Q: An arginine in the phosphotyrosine pocket distinguishes this site on the SH2 domain of Rous sarcoma virus Src.

Target: WYFGKITRRESERLLLNPENPRGTFLVRESETTKGAYCLSVSDFDNAKGLNVKHYKIRKLDSGGFYITSRTQFSSLQQLVAYYSKHADGLCHRLTNVC

Starting 83-residue minibinder: QSLANFDFDRARDVAALVRLLRRSPEGRRLLERIRREGLRRPHRAYDRFLRWARRNGYEALAERVEMLSDEREFVEKVLAQAR

Structure prediction before any mutation:
Amino acid sequence: WYFGKITRRESERLLLNPENPRGTFLVRESETTKGAYCLSVSDFDNAKGLNVKHYKIRKLDSGGFYITSRTQFSSLQQLVAYYSKHADGLCHRLTNVC
Amino acid sequence: QSLANFDFDRARDVAALVRLLRRSPEGRRLLERIRREGLRRPHRAYDRFLRWARRNGYEALAERVEMLSDEREFVEKVLAQAR
Repeated sequence: WYFGKITRRESERLLLNPENPRGTFLVRESETTKGAYCLSVSDFDNAKGLNVKHYKIRKLDSGGFYITSRTQFSSLQQLVAYYSKHADGLCHRLTNVC
Repeated sequence: QSLANFDFDRARDVAALVRLLRRSPEGRRLLERIRREGLRRPHRAYDRFLRWARRNGYEALAERVEMLSDEREFVEKVLAQAR
């Protein structure tokens, strides 16, 4: 699921495939914030159709990763595992690797 | 309008956020700062908004904004509704 240094637009191109179920995702580097990552997630609803949401993953110098500071993880792998079971503010829980 | 379910892709939610800012002198000063220099310093405008929201009891809104991947997108969406 880690796609490294791809752009927001490239992540949208990959995720906006109609064959992708809701919650198809990838993790990439943030284009704008050094040391941050982005979680890009596909979604679908009747109002927007197929769409992509982007969430900033921040890393602490102490080693933690988070999307919201109240829910922190020791690794990106643990973050992905948590959000695969809990939407918890995301548009959908994580389902498929892009 | 429920700002707890705030969605940046929904123009009326962003418009409601702008109206919320306009209701107080501090919010209006923040909005004017965003207009003046927000695109040059999007991280500063973003951080000022989060502090304002938390001080004024809008924690759910602050969490939604914090989850966003791009401080520049925050500024651009606010400016589009503030004109």

How do they meet?

A: Binder D7, D9, E63, E71 and E73 pair with basic target residues, while binder M67 rests against target Y55. All structures and binding changes here are computed, not measured. Each variant alters the binder and is compared with the baseline, the best design so far.

Q: With F to V at position 8 and H to E at position 43, which binds more tightly, variant or baseline?

A: The variant, as predicted, and both swaps carry forward. Position 8 makes no lasting contact either way, and E43 only grazes target T33. Binder M67 adds packing on target L90, and binder S69 a hydrogen bond to target H54's backbone. Neither swap can be credited alone.

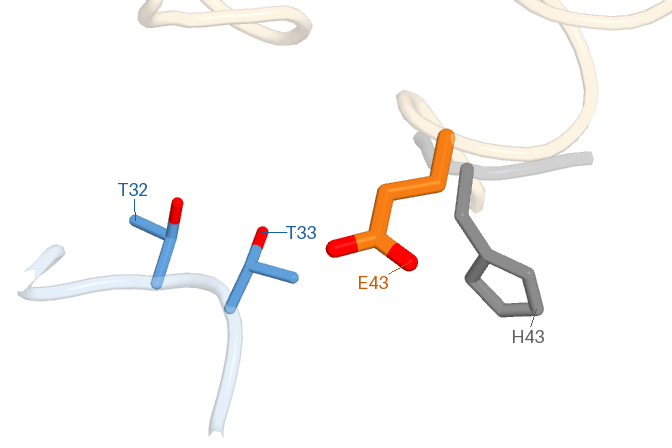
H to E at position 43 near target T32 and T33, with the old side chain gray, the new orange and target residues blue. Each close-up shows one of several predicted models, with close polar atoms joined by dashes; some don't hold up in repeat predictions, and the text doesn't count them.

Q: Do D to S at position 7 and D to E at position 70 tighten binding?

A: No, predicted binding is far weaker. D7 forms salt bridges with target K48 and K53, and D70 with target R8, but the variant has no reliable pose. Lost charge or added length could be responsible.

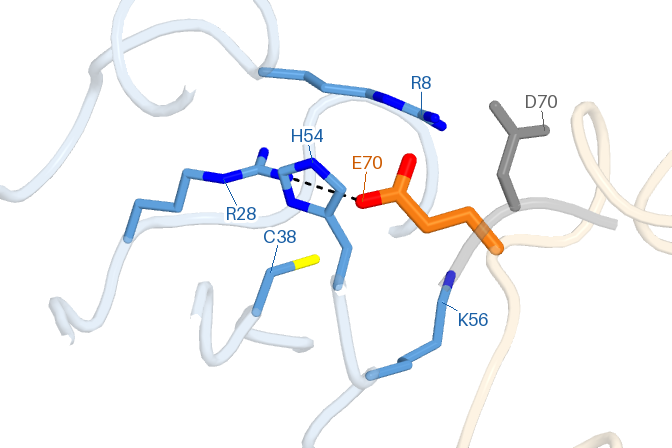
D to E at position 70 near target R8, R28 and H54.

Q: How would you classify binding with D to A at position 7 and E to K at position 63?

A: Greatly decreased in the model, with no dependable placement. Alanine cannot pair with the target lysines, and K63 would put a positive charge where E63 bridges to target R70.

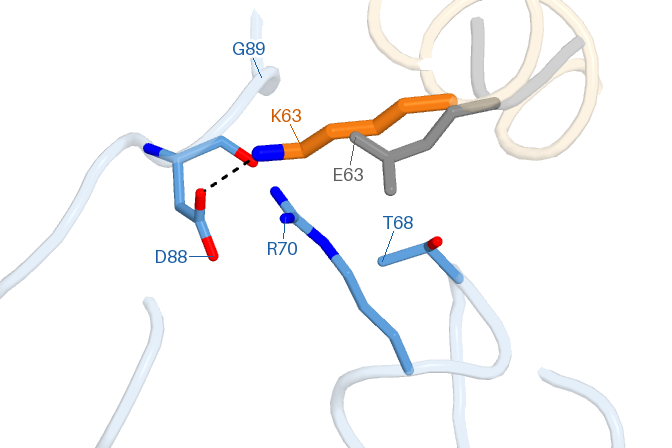
E to K at position 63 near target T68 and R70.

Q: Is binding impaired by R to N at position 10 and E to H at position 43?

A: No, it is predicted to be preserved, and the baseline stays. Only glancing contacts disappear, R10's with target K48 and E43's with target T33, suggesting neither is essential.

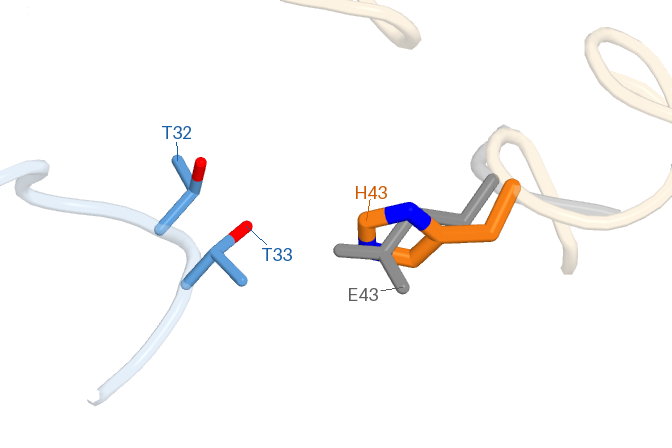
E to H at position 43 near target T32 and T33.

Q: Which binds better, the baseline or E to L at position 66?

A: The baseline, by a wide predicted margin. E66 merely brushes target R58 and Y66 through S69, yet leucine leaves no convincing pose. Such light contacts do not explain the loss.

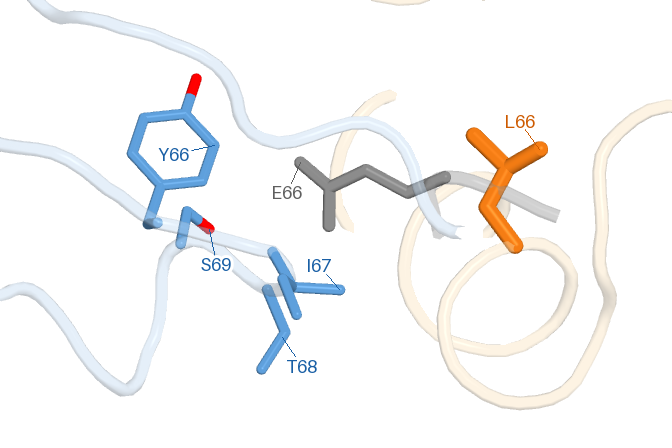
E to L at position 66 beside target Y66 through S69.

Q: Is binding tighter with D to Y at position 9 and M to W at position 67?

A: No, it is computed to be weaker. Y9 loses the salt bridge to target K53, as does binder D7. Tryptophan keeps methionine's packing and adds target Y83 and D88, but loses the backbone hydrogen bond to target K56. Its bulk may displace the binder, though either swap could be at fault.

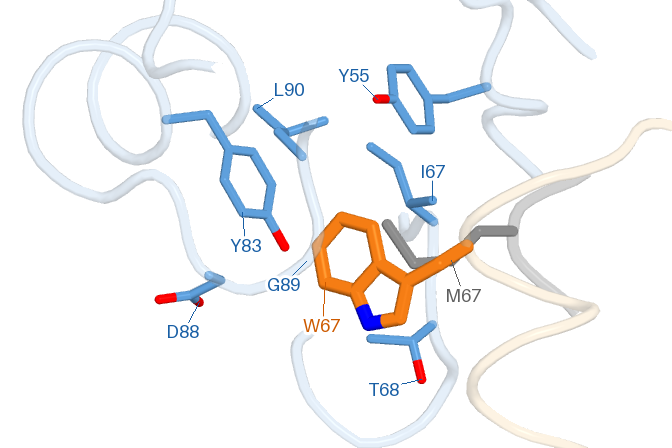
M to W at position 67 among target Y55, I67, Y83 and L90.

Q: Does S to E at position 69 increase binding, decrease it or leave it unchanged?

A: It increases predicted binding and joins the baseline. Serine lies against target H54, Y55 and K56. Glutamate reaches further, forming salt bridges with target R8 and R28, the pocket arginine. Its carboxylate probably stands in for phosphate, outweighing the nearby negative charge of target E31.

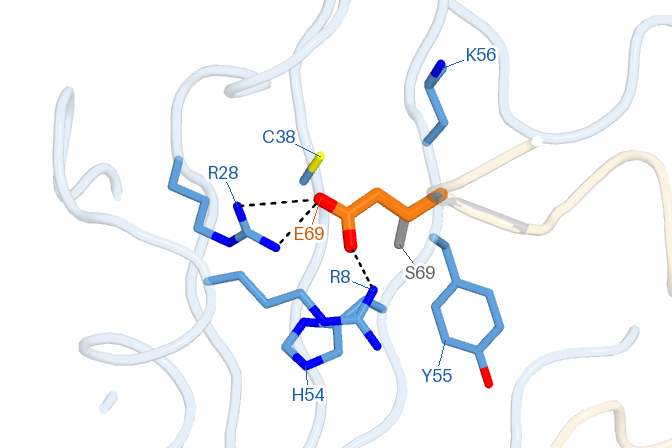
S to E at position 69 near target R8, R28 and H54.

Q: Does D to E at position 9 impair binding?

A: Yes, in the prediction. This loop aspartate bridges to target K53, whereas glutamate only skims target K48 and K53. The charge is the same, so reach apparently matters.

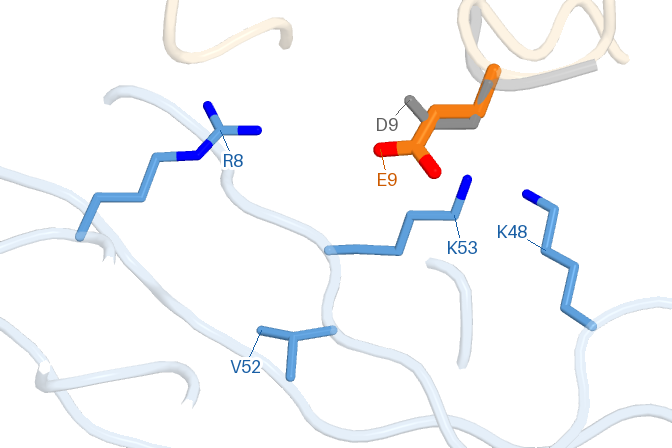
D to E at position 9 near target K48 and K53.

Q: Which wins, the baseline or D to N at position 7 with E to K at position 63?

A: The baseline; the variant is predicted to bind far more weakly and has no trustworthy pose. Asparagine keeps aspartate's shape without the charge that suits target K48 and K53, and K63 may repel target R70.

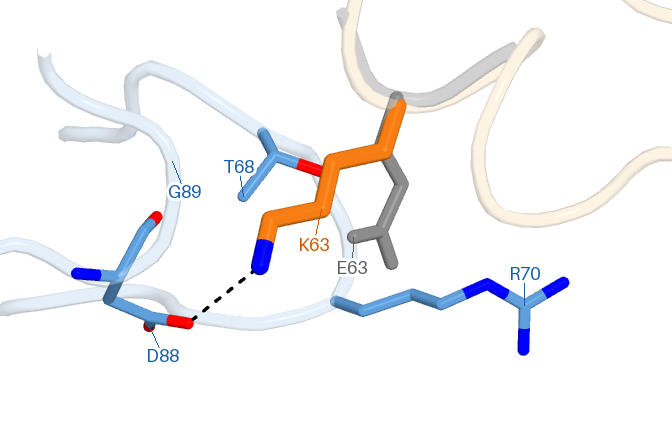
E to K at position 63 beside target R70, D88 and G89.

Q: Does M to I at position 67 strengthen binding?

A: No, modelled binding is much weaker. Isoleucine keeps target Y55, I67 and the backbone bond to K56, but loses T68, G89 and L90. A shorter, branched chain seemingly cannot span this hydrophobic pocket.

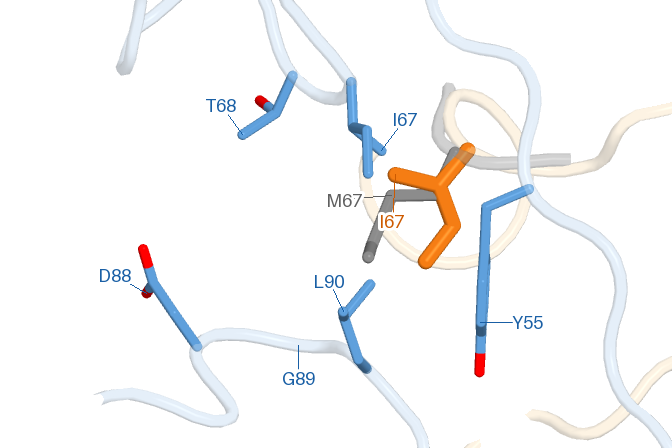
M to I at position 67 among target Y55, I67, G89 and L90.

Q: How do you classify E to Q at position 63 with R to L at position 64?

A: Predicted binding is decreased. Q63 trades the salt bridge to target R70 for a hydrogen bond, while L64 touches target G89 as arginine does. Binder M67 also slips off target T68. The missing charge pair is a plausible cause.

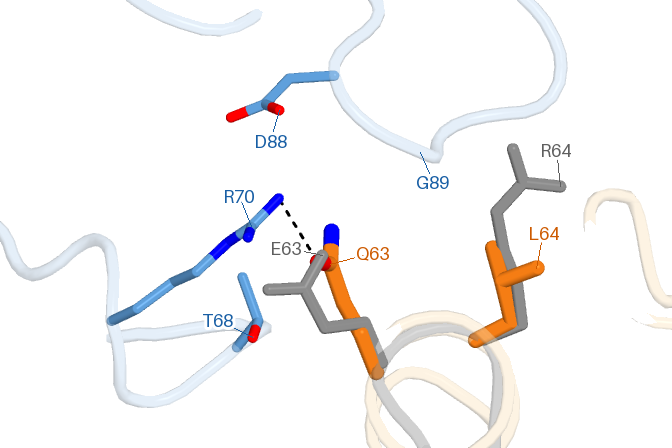
E to Q at position 63 and R to L at position 64 near target R70 and G89.

Q: Is binding impaired by E to S at both positions 63 and 69?

A: Yes, severely in the model. S63 hydrogen-bonds to target T68 instead of pairing with R70, and S69 holds no stable contact, abandoning target R8 and R28. Binder M67's backbone bond to target K56 also goes, suggesting a broader shift.

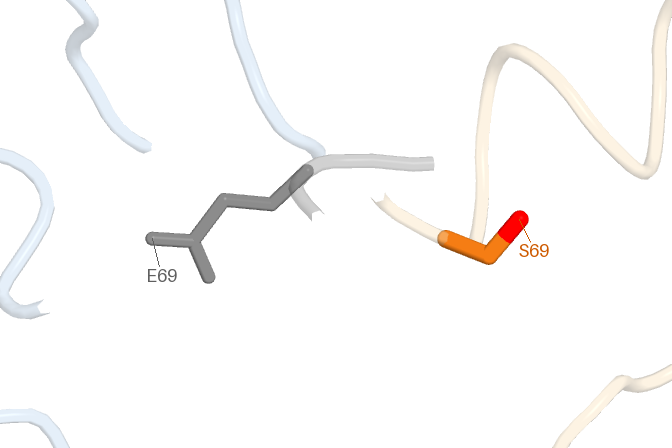
E to S at position 69, with the old binder laid onto the new pose and no target residue close enough to draw.

Q: Compare the baseline with D to I at position 9 plus E to K at position 63: which binds more tightly?

A: The baseline, by far, in the prediction. The acids that pair with target K53 and R70 are gone, and no credible pose emerges. Every variant with K63 fares this way, though it never appears alone.

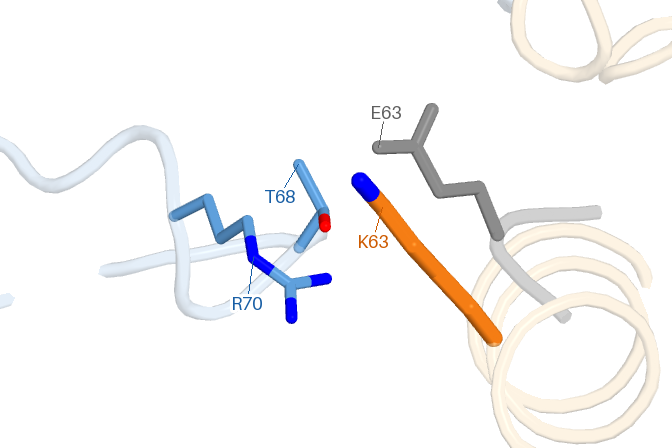
E to K at position 63 facing target T68 and R70.

Q: Is binding tighter with M to Q at position 67?

A: No, it is expected to be weaker. Glutamine keeps target Y55 and the K56 backbone bond and adds a hydrogen bond to G89's backbone, but loses packing on target I67, T68, G89 and L90. A polar tip apparently substitutes poorly for hydrophobic contact.

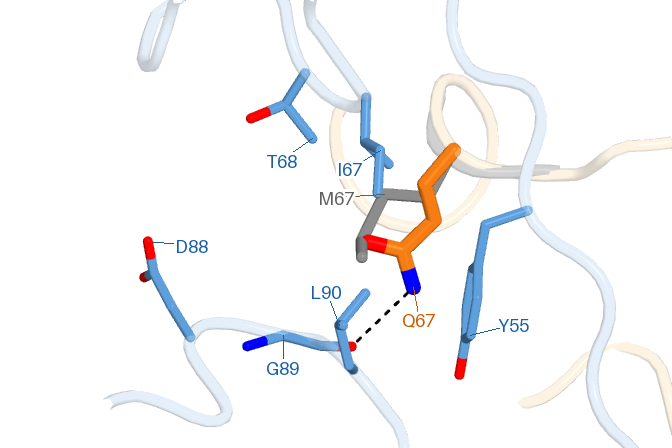
M to Q at position 67 among target Y55, G89 and L90.

Q: How would you class E to R at position 69 with E to L at position 73?

A: Computed binding is sharply decreased, with no settled pose. R69 would face target R8 and R28 with their own charge, and leucine cannot replace E73's salt bridge to target R8.

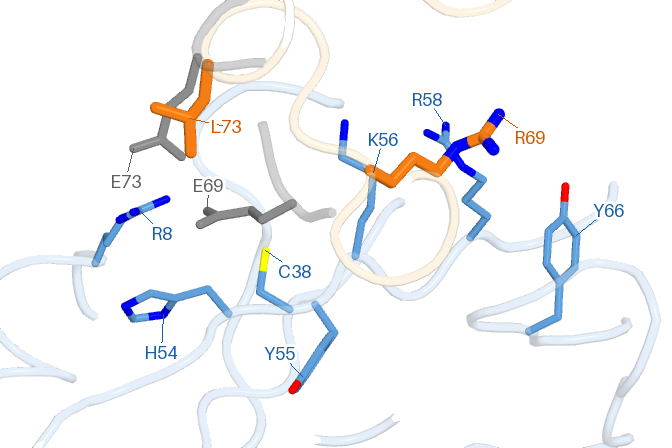
E to R at position 69 and E to L at position 73, laid onto the earlier pose near target R8, H54 and K56.

Q: Do E to D at position 69 and E to I at position 71 impair binding?

A: Not at all; predicted binding is enhanced, and both enter the baseline. D69 still pairs with target R8 and R28 but no longer sits close to target E31, perhaps easing repulsion. I71 gives up salt bridges to target K56 and R58, so those appear dispensable. The swaps' contributions cannot be separated.

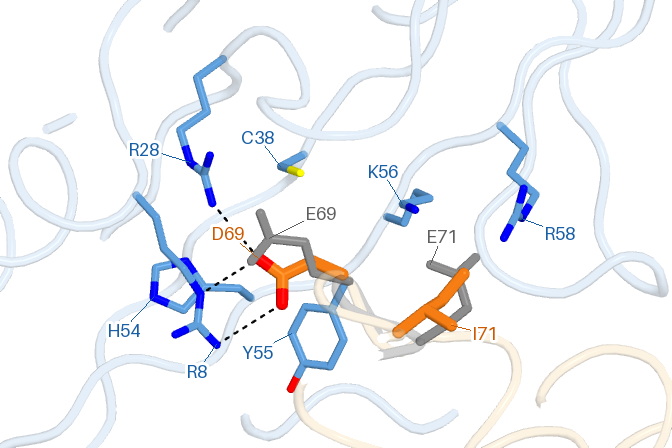
E to D at position 69 and E to I at position 71 near target R8, R28, K56 and R58.

Q: Which binds better, E to P at position 43 or the baseline?

A: The baseline, by a large modelled margin. Faint contacts with target T33, K56 and R58 vanish, and binder E66 loses its hold on target T68 and S69. Since histidine is tolerated here, proline probably distorts the binder's third helix.

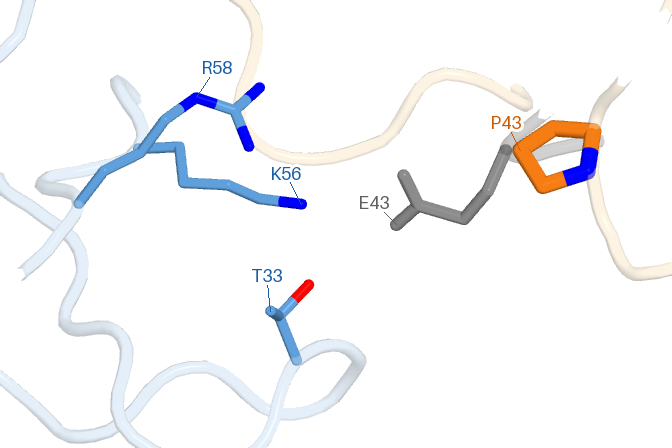
E to P at position 43 near target T33, K56 and R58.

Q: Do L to M at position 50 and D to S at position 69 tighten binding?

A: No, predicted binding is weaker. Position 50 makes no lasting target contact either way. Serine hydrogen-bonds to target H54's backbone but forfeits the salt bridges to R8 and R28, the likelier cause.

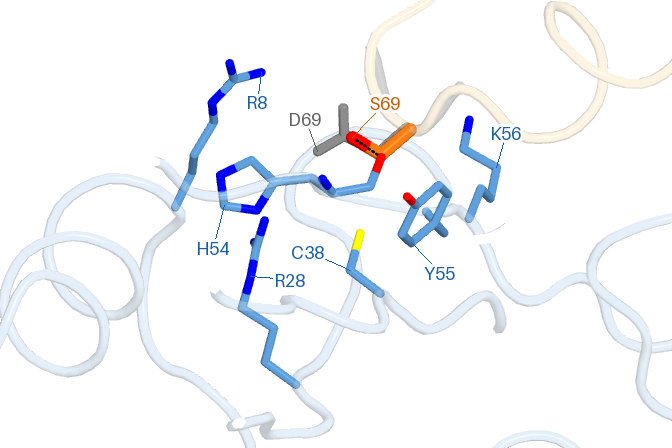
D to S at position 69 near target R8, R28 and H54.

Q: Which design is best overall?

A: The one with F to V at position 8, H to E at position 43, S to D at position 69 and E to I at position 71. It has a confidently modelled interface and is predicted to bind far better than the start.

Final sequence: QSLANFDVDRARDVAALVRLLRRSPEGRRLLERIRREGLRRPERAYDRFLRWARRNGYEALAERVEMLDDIREFVEKVLAQAR

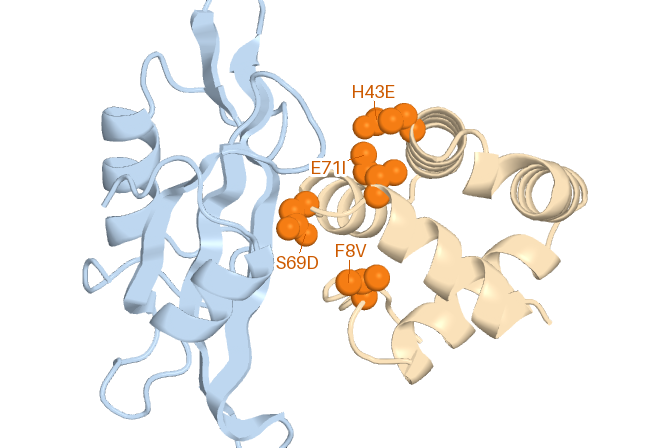
The final complex, with the target pale blue, the binder pale orange and side chains that differ from the start as orange spheres.

Q: What does this target want from a binder?

A: The predictions favor well-placed acids around a hydrophobic anchor. Binder position 69 wants a carboxylate for target R8 and R28, and position 67 a long, flexible methionine against target Y55, I67 and L90. Position 9 prefers aspartate for target K53, and position 66 does best as glutamate, beside target T68 and S69. Binder D7, E63 and E73 pair with the target's lysines, R70 and R8 respectively, and look worth keeping, though they change only in combination. The predictions argue against positive charges at 63 or 69, isoleucine or glutamine at 67, leucine at 66 and proline at 43.